Biochemist: The target is a WG repeat-containing protein from Aphanizomenon flos-aquae.

Target sequence: MLNTSFLNKEGKLIIPYQFDERMIAGVNQVFFEGLAGVLVNWKWGFINHQGTLLIPPQFENIIVFREGLAPVQINGKWGFIDKVGRFIISPKFDFAATFKEGLAPVRIGDKYRYINKQDKEVISPQFDYADRFNEGLAAVQVNGKWGYIRNPLQKY

Starting minibinder: MRKDFVARAENTGRIYMKTESGKELEIYVDKKKYKSAEEAFKEYYNKYKDELKDIGVTRREFRELFFMIWP

A model of the two together, with the target as the first chain:
Amino acid sequence: MLNTSFLNKEGKLIIPYQFDERMIAGVNQVFFEGLAGVLVNWKWGFINHQGTLLIPPQFENIIVFREGLAPVQINGKWGFIDKVGRFIISPKFDFAATFKEGLAPVRIGDKYRYINKQDKEVISPQFDYADRFNEGLAAVQVNGKWGYIRNPLQKY
Amino acid sequence: MRKDFVARAENTGRIYMKTESGKELEIYVDKKKYKSAEEAFKEYYNKYKDELKDIGVTRREFRELFFMIWP
């Protein structure tokens, strides 16, 4: 089995079998909105379809780009970056999921809330769990009880 | 303590965790068996909850990893 360099000019990401703990999954899994996460030296960055590191490895964790932003973790806190790696929403959450239907569930301490892309709290912190909106609804949990809420940004 | 995660978007999600003391937990999630991340999370948490506690991963933290394999 042949080990090769991390990236080449043809855009092929090549992950050595001799990496200590795991295979880097970013190239095999997820090009969302033109970018895919890659793990290099224990830091996440993003590549384009040519395999170019557009956002250098620097994050402890990432998710994917959705609706123009990606949740990323640095110094233990989550924030959101744009496709050139600039923080649009500064790192301050204990967890952040992707934007969907204009809102993202984010957690500080024990409670989830929903923010918009301008970092405004559209739905106040009240949930023990909050899923992303899908088809105008999101599953939420309060005190062990599940329910659904409507996306206040959407008409019917 | 360092917790490292690898996400795969195909039919199988891979969650790999290794502490600095060398404890490992690797979980393969069969995404096609489940309608949603929450459904999968419940089953895999119940299966692995003692191991997760042993490596210091809370129920909430484990649930949040399913956003990474169900993007």

All structures and binding effects here are computed predictions, not experimental measurements.

In the binder's second helix, Glu64 packs against the target's Phe95, forms a salt bridge with Arg107 and hydrogen-bonds to Tyr112. True or false: E64F strengthens predicted binding.

Structural biologist: False; predicted binding is essentially unchanged. The binder adopts a different pose, where Phe64 makes no lasting contact, so the two residues aren't simply interchangeable. The starting design remains the parent.

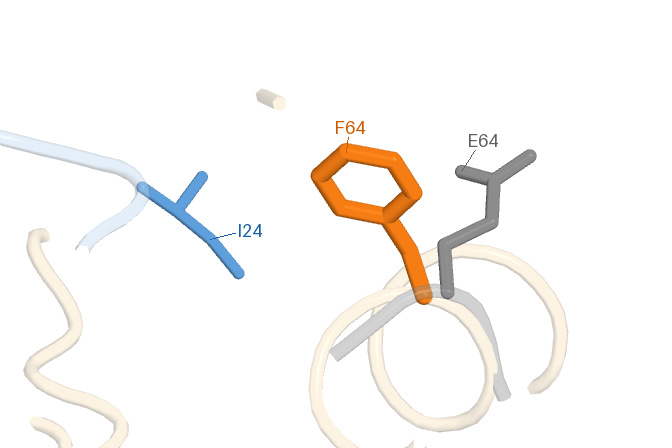
E64F near target Ile24, with the old binder overlaid on the new pose (old side chain gray, new orange, target blue). Each close-up shows one of several predicted models, with close polar atoms joined by dashes; the description keeps to bonds found in a majority of the models.

Biochemist: Is the binder improved by E64D, which shortens that same glutamate?

Structural biologist: It appears not; predicted binding worsens sharply, and no reliable pose emerges. Aspartate may be too short to reach the target's Arg107 and Tyr112, without favoring the alternative pose seen with phenylalanine.

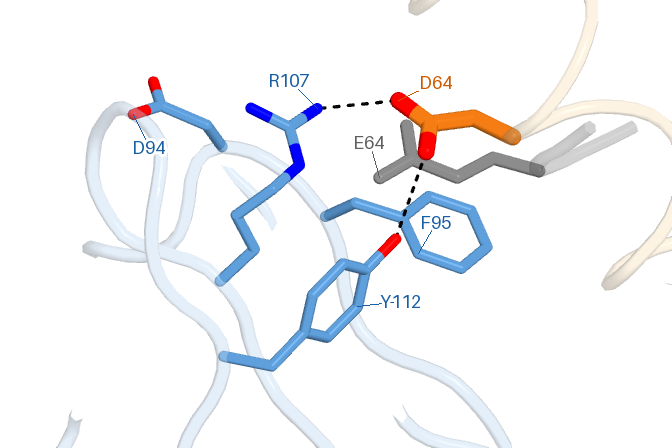
E64D with target Asp94, Phe95, Arg107 and Tyr112.

Biochemist: On the binder's second strand, Arg14 grazes the target's Glu21 and Arg22, and Tyr16 rests on Arg22. Does the variant combining R14E, Y16E and E64D lose computed affinity?

Structural biologist: Yes, much of the predicted affinity is lost, again with no trustworthy pose. E64D did that alone, so we can't judge the strand edits.

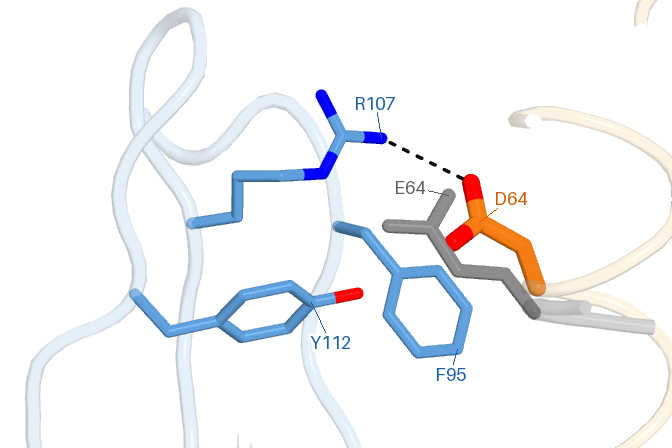
E64D with target Phe95, Arg107 and Tyr112.

Biochemist: Binder Arg63, in the second helix, lies against the target's Tyr129. How would R63K change engagement?

Structural biologist: It weakens modelled engagement. Lysine still meets Tyr129, but the pose shifts: binder Arg8 gains the target's Trp44, while Tyr16 and Phe67 lose its Arg22 and Arg132, respectively. Positive charge alone evidently can't replace arginine.

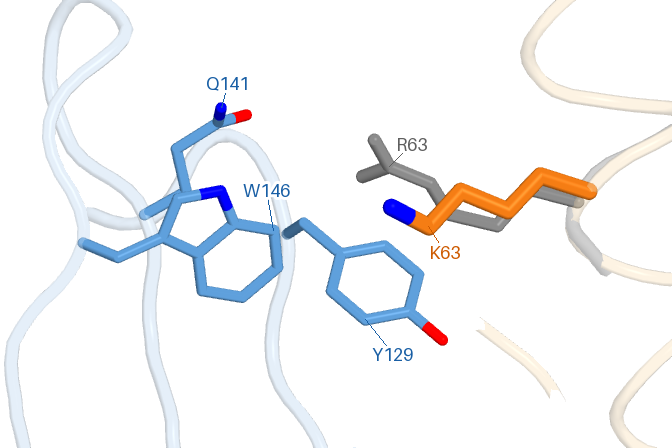
R63K with target Tyr129, Gln141 and Trp146.

Biochemist: Binder Arg2 and Phe5 have no steady target contacts. Is weaker binding predicted for R2W and F5L together with R63Y?

Structural biologist: No, comparable binding is expected. Trp2 and Leu5 stay unengaged. Tyr63 packs on the target's Tyr129 and hydrogen-bonds to the backbone of Ala130 and Asp131. In a shifted pose, the binder's first helix gains contacts while its Phe67 loses Tyr129, perhaps an even trade.

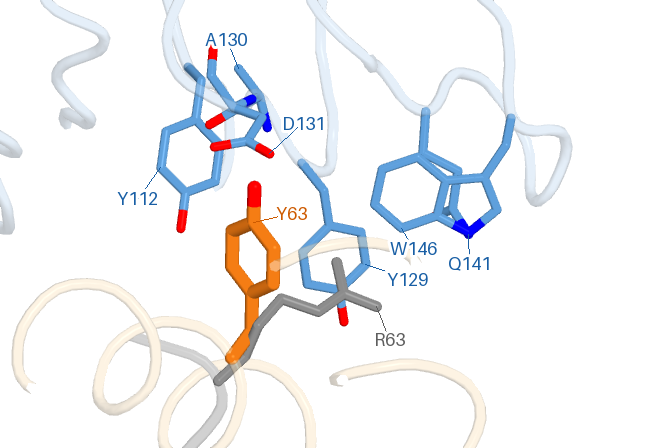
R63Y with target Tyr112, Tyr129, Ala130, Asp131, Gln141 and Trp146.

Biochemist: Arg60, also in the binder's second helix, forms a salt bridge with the target's Asp110 and packs against Arg107 despite their like charges. Is R60W an upgrade?

Structural biologist: No, a large predicted downgrade, with no dependable pose. A neutral ring probably can't replace arginine's positive charge beside Asp110.

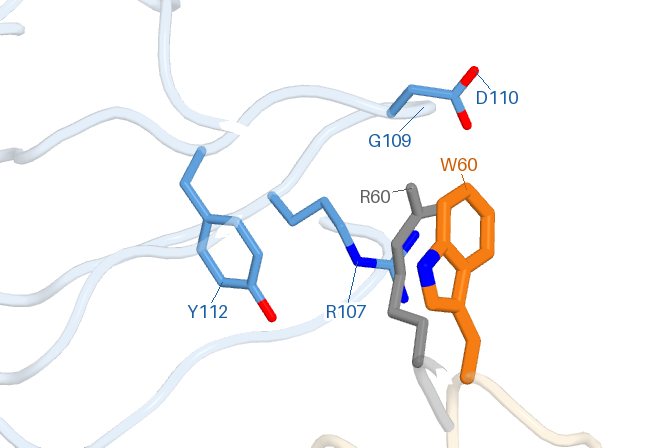
R60W with target Arg107, Gly109, Asp110 and Tyr112.

Biochemist: Back to Arg63, on the target's Tyr129. True or false: R63N strengthens predicted binding.

Structural biologist: False; computed binding barely changes. Asn63 keeps Tyr129, and a shifted pose gives binder Ala7 a backbone hydrogen bond to target Asn61. Charge seems optional at 63, though the contacts don't fully explain why lysine fares worse.

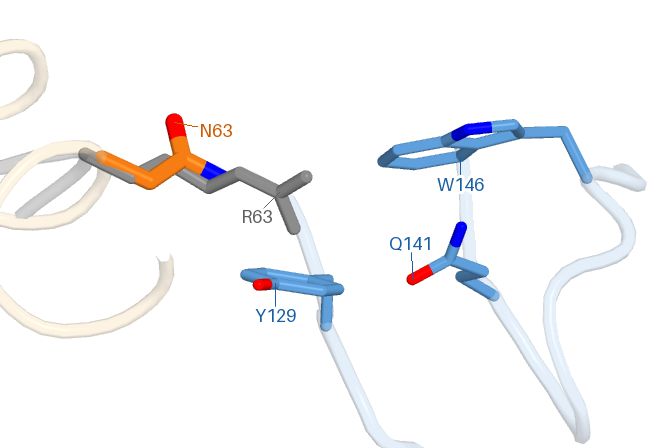
R63N with target Tyr129, Gln141 and Trp146.

Biochemist: Glu10, on the binder's first strand, has no stable target contact. Is the binder improved by E10M?

Structural biologist: It appears so in the prediction, and this becomes the parent. Met10 packs on the target's Ala25 and Gly26, small residues that plausibly suit a nonpolar neighbor better than a carboxylate. As the pose shifts, binder Ala7 bonds through its backbone to target Asn61, Arg8 meets Trp42, and Arg63 reaches Trp146.

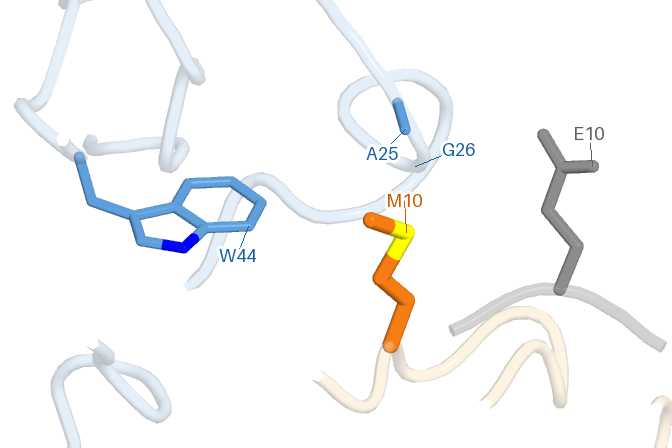
E10M with target Ala25, Gly26 and Trp44, the old binder overlaid on the new pose.

Biochemist: Binder Arg8 now touches the target's Leu39 and Trp42 and hydrogen-bonds to the Trp42 backbone. Val6 and Lys18, also on strands, lack steady contacts. Does the V6R, R8T, K18Q variant lose modelled affinity?

Structural biologist: No, it gains a great deal of predicted affinity and becomes the parent. All three new side chains pack on the target's Trp42, and Thr8 hydrogen-bonds to Trp44 and Asn61. Binder Asn11 adds hydrogen bonds with Asn28 and Gln29. Surrounding the tryptophan ring probably helps, but no single edit can take the credit.

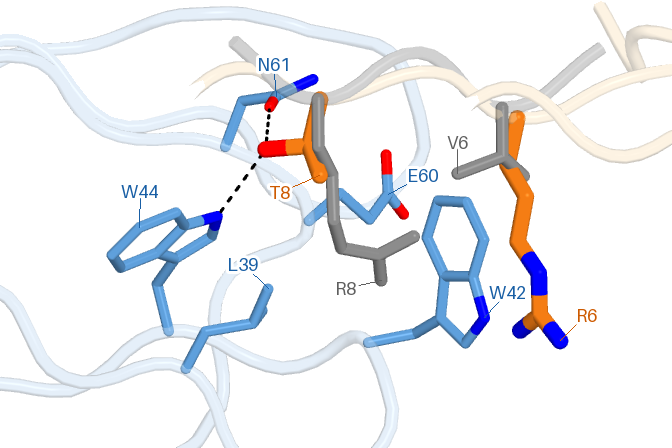
R8T and V6R with target Leu39, Trp42, Trp44, Glu60 and Asn61.

Biochemist: Trp70, in the binder's tail, makes a backbone hydrogen bond to the target's Arg132. How would W70F change engagement?

Structural biologist: It leaves predicted engagement about the same. Phe70 keeps that bond, which presumably depends little on the ring.

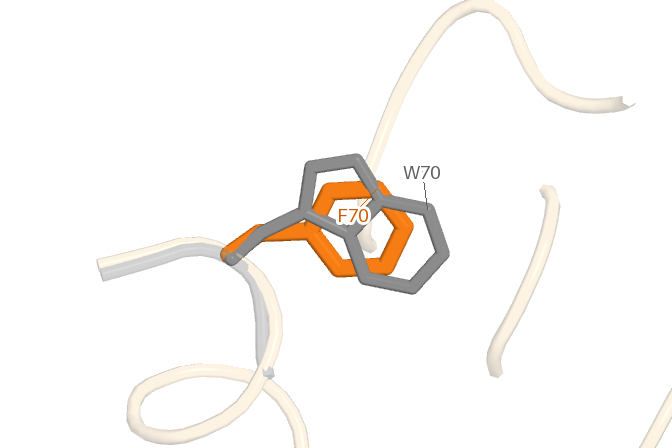
W70F, with no target residue close enough to draw.

Biochemist: Binder Ala7 also bonds through its backbone, to the target's Asn61. Is the A7Q variant expected to bind less well than the parent?

Structural biologist: Yes, weaker binding is predicted. The bond survives, but binder Asn11, Tyr16 and Gln18 lose their respective contacts with target Gln29, Ile24 and Trp42. The larger side chain may unsettle how the strands sit.

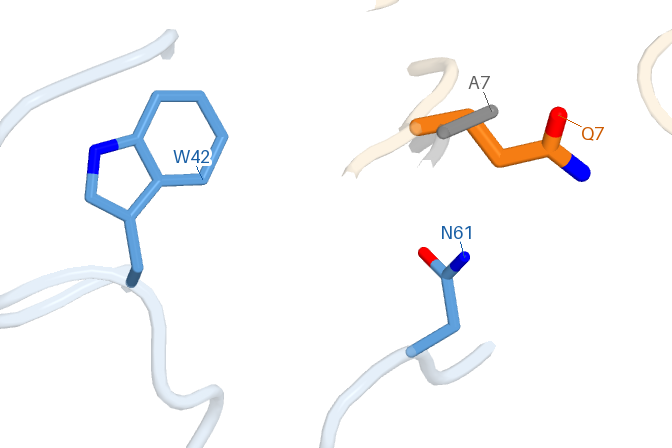
A7Q with target Trp42 and Asn61.

Biochemist: The parent's Met10 lies against the target's Gly26 and Trp44. Is M10F an upgrade?

Structural biologist: No, more of a predicted sidegrade, so methionine stays. Phe10 keeps both partners and adds Leu39, while binder Phe67 loses target Asp131. Either hydrophobic side chain seems to serve.

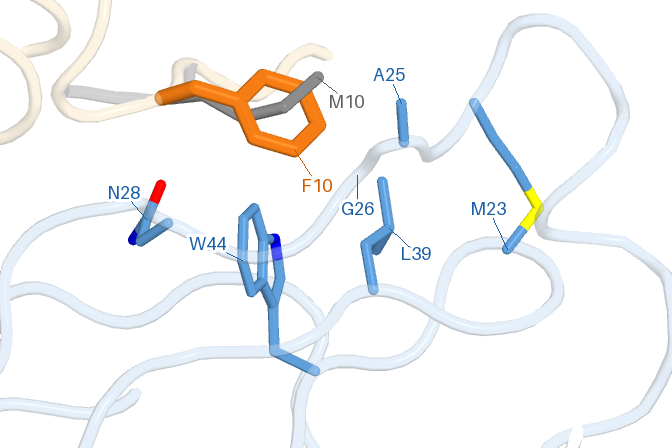
M10F with target Met23, Ala25, Gly26, Asn28, Leu39 and Trp44.

Biochemist: Binder Arg6 packs on the target's Trp42. True or false: R6Y strengthens computed binding.

Structural biologist: False; predicted binding gets much weaker. Tyr6 keeps Trp42, touches Glu60 and hydrogen-bonds to its backbone. However, binder Thr8 loses Trp42, Asn11 loses Gln29, and Tyr16 loses Ile24. The rigid ring may win its contacts at its neighbors' expense.

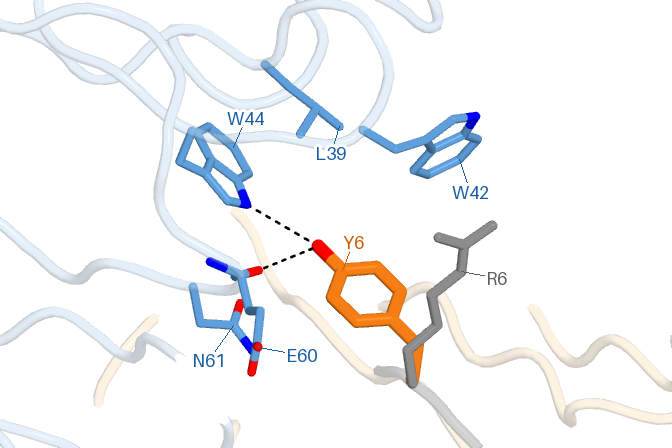
R6Y with target Leu39, Trp42, Trp44, Glu60 and Asn61.

Biochemist: Binder Met17 brushes the target's Trp42. Arg63 packs on Tyr129 and Trp146 and hydrogen-bonds to Gln141. Phe67, on the same helix, contacts Phe95, Ala97, Tyr129, Asp131 and Arg132. Is the binder improved by M17L, R63Y and F67E together?

Structural biologist: It appears not; modelled binding worsens greatly. Leu17 makes no steady contact, and Tyr63 keeps both target rings but loses Gln141. Glu67 gains a salt bridge with Arg132, yet loses Ala97 and Tyr129 and sits near negative Asp131. A charge in that aromatic patch is my main suspect, since an earlier variant tolerated R63Y, but F67E isn't isolated.

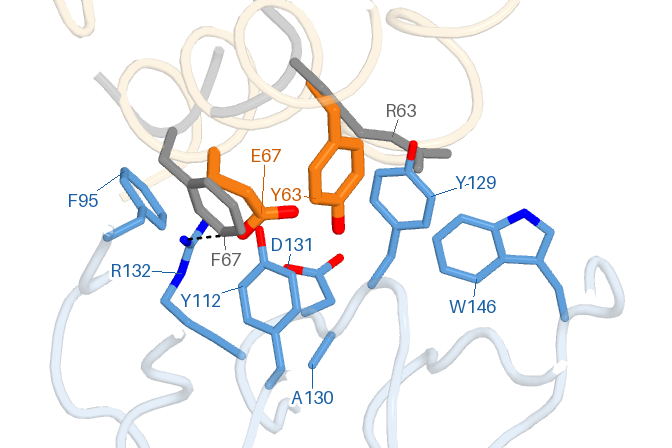
F67E and R63Y with target Phe95, Tyr112, Tyr129, Ala130, Asp131, Arg132 and Trp146.

Biochemist: The parent's Arg60 rests against the target's Arg107 and Asp110. Does the R60A variant lose computed affinity?

Structural biologist: Yes, predicted affinity drops steeply. Ala60 has no steady partner, and binder Thr8 and Tyr16 lose contacts too. With both small and bulky replacements faring badly, arginine's reach and charge probably outweigh any repulsion from Arg107.

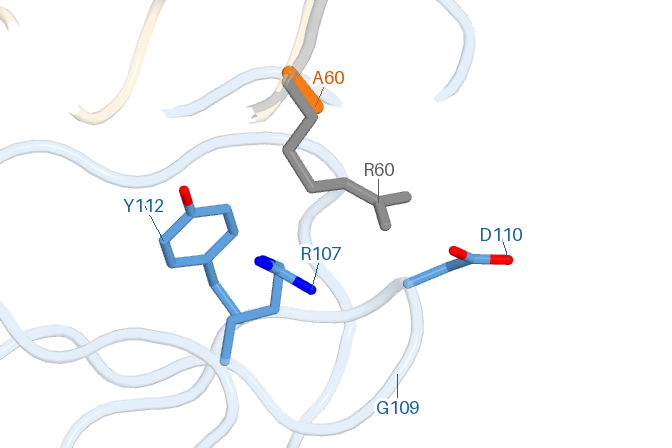
R60A with target Arg107, Gly109, Asp110 and Tyr112.

Biochemist: Glu26, on the binder's third strand, makes no lasting target contact. How would E26R change engagement?

Structural biologist: It strengthens predicted engagement, and the edit is kept. Arg26 hydrogen-bonds to the backbone of the target's Glu21 and Arg22, and binder Met10 gains Val27. Arginine is long and donates hydrogen bonds, so it can likely reach carbonyls that glutamate cannot pair with.

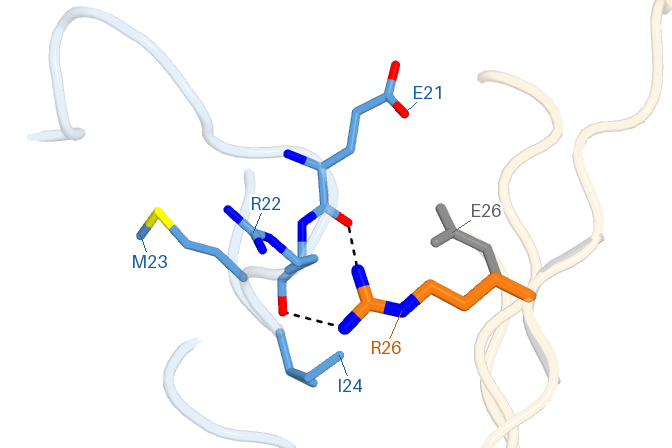
E26R with target Glu21, Arg22, Met23 and Ile24.

Biochemist: Which design is best overall?

Structural biologist: That one, carrying V6R, R8T, E10M, K18Q and E26R. It is predicted to bind far better than the start, with a confidently modelled interface.

Final sequence: MRKDFRATAMNTGRIYMQTESGKELRIYVDKKKYKSAEEAFKEYYNKYKDELKDIGVTRREFRELFFMIWP

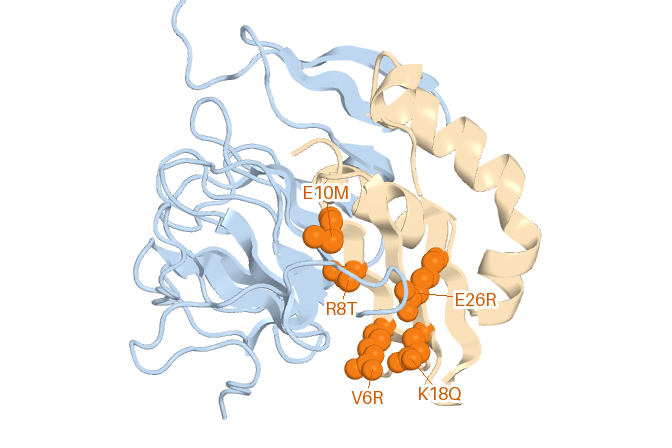
The final complex, with the target pale blue, the binder pale orange and the changed side chains as orange spheres.

Biochemist: What does this target want from a binder?

Structural biologist: On the binder's strands, the predictions favor Arg6, Thr8 and Gln18 together around the target's Trp42, with Thr8 bonding to Trp44 and Asn61. They favor a small residue at 7, a hydrophobic one at 10 against Gly26 and Trp44, and arginine at 26 for the backbone of Glu21 and Arg22.

On the second helix, they favor arginine at 60 beside the target's Asp110, glutamate at 64 for Arg107 and Tyr112, and probably an aromatic ring at 67 between Phe95 and Tyr129. Binder positions 63 and 70 are more forgiving.

They argue against replacing Arg60, shortening Glu64, and placing tyrosine at 6, glutamine at 7, lysine at 63 or, less certainly, glutamate at 67. Keeping a charge or adding a contact isn't enough if the rest of the interface loosens.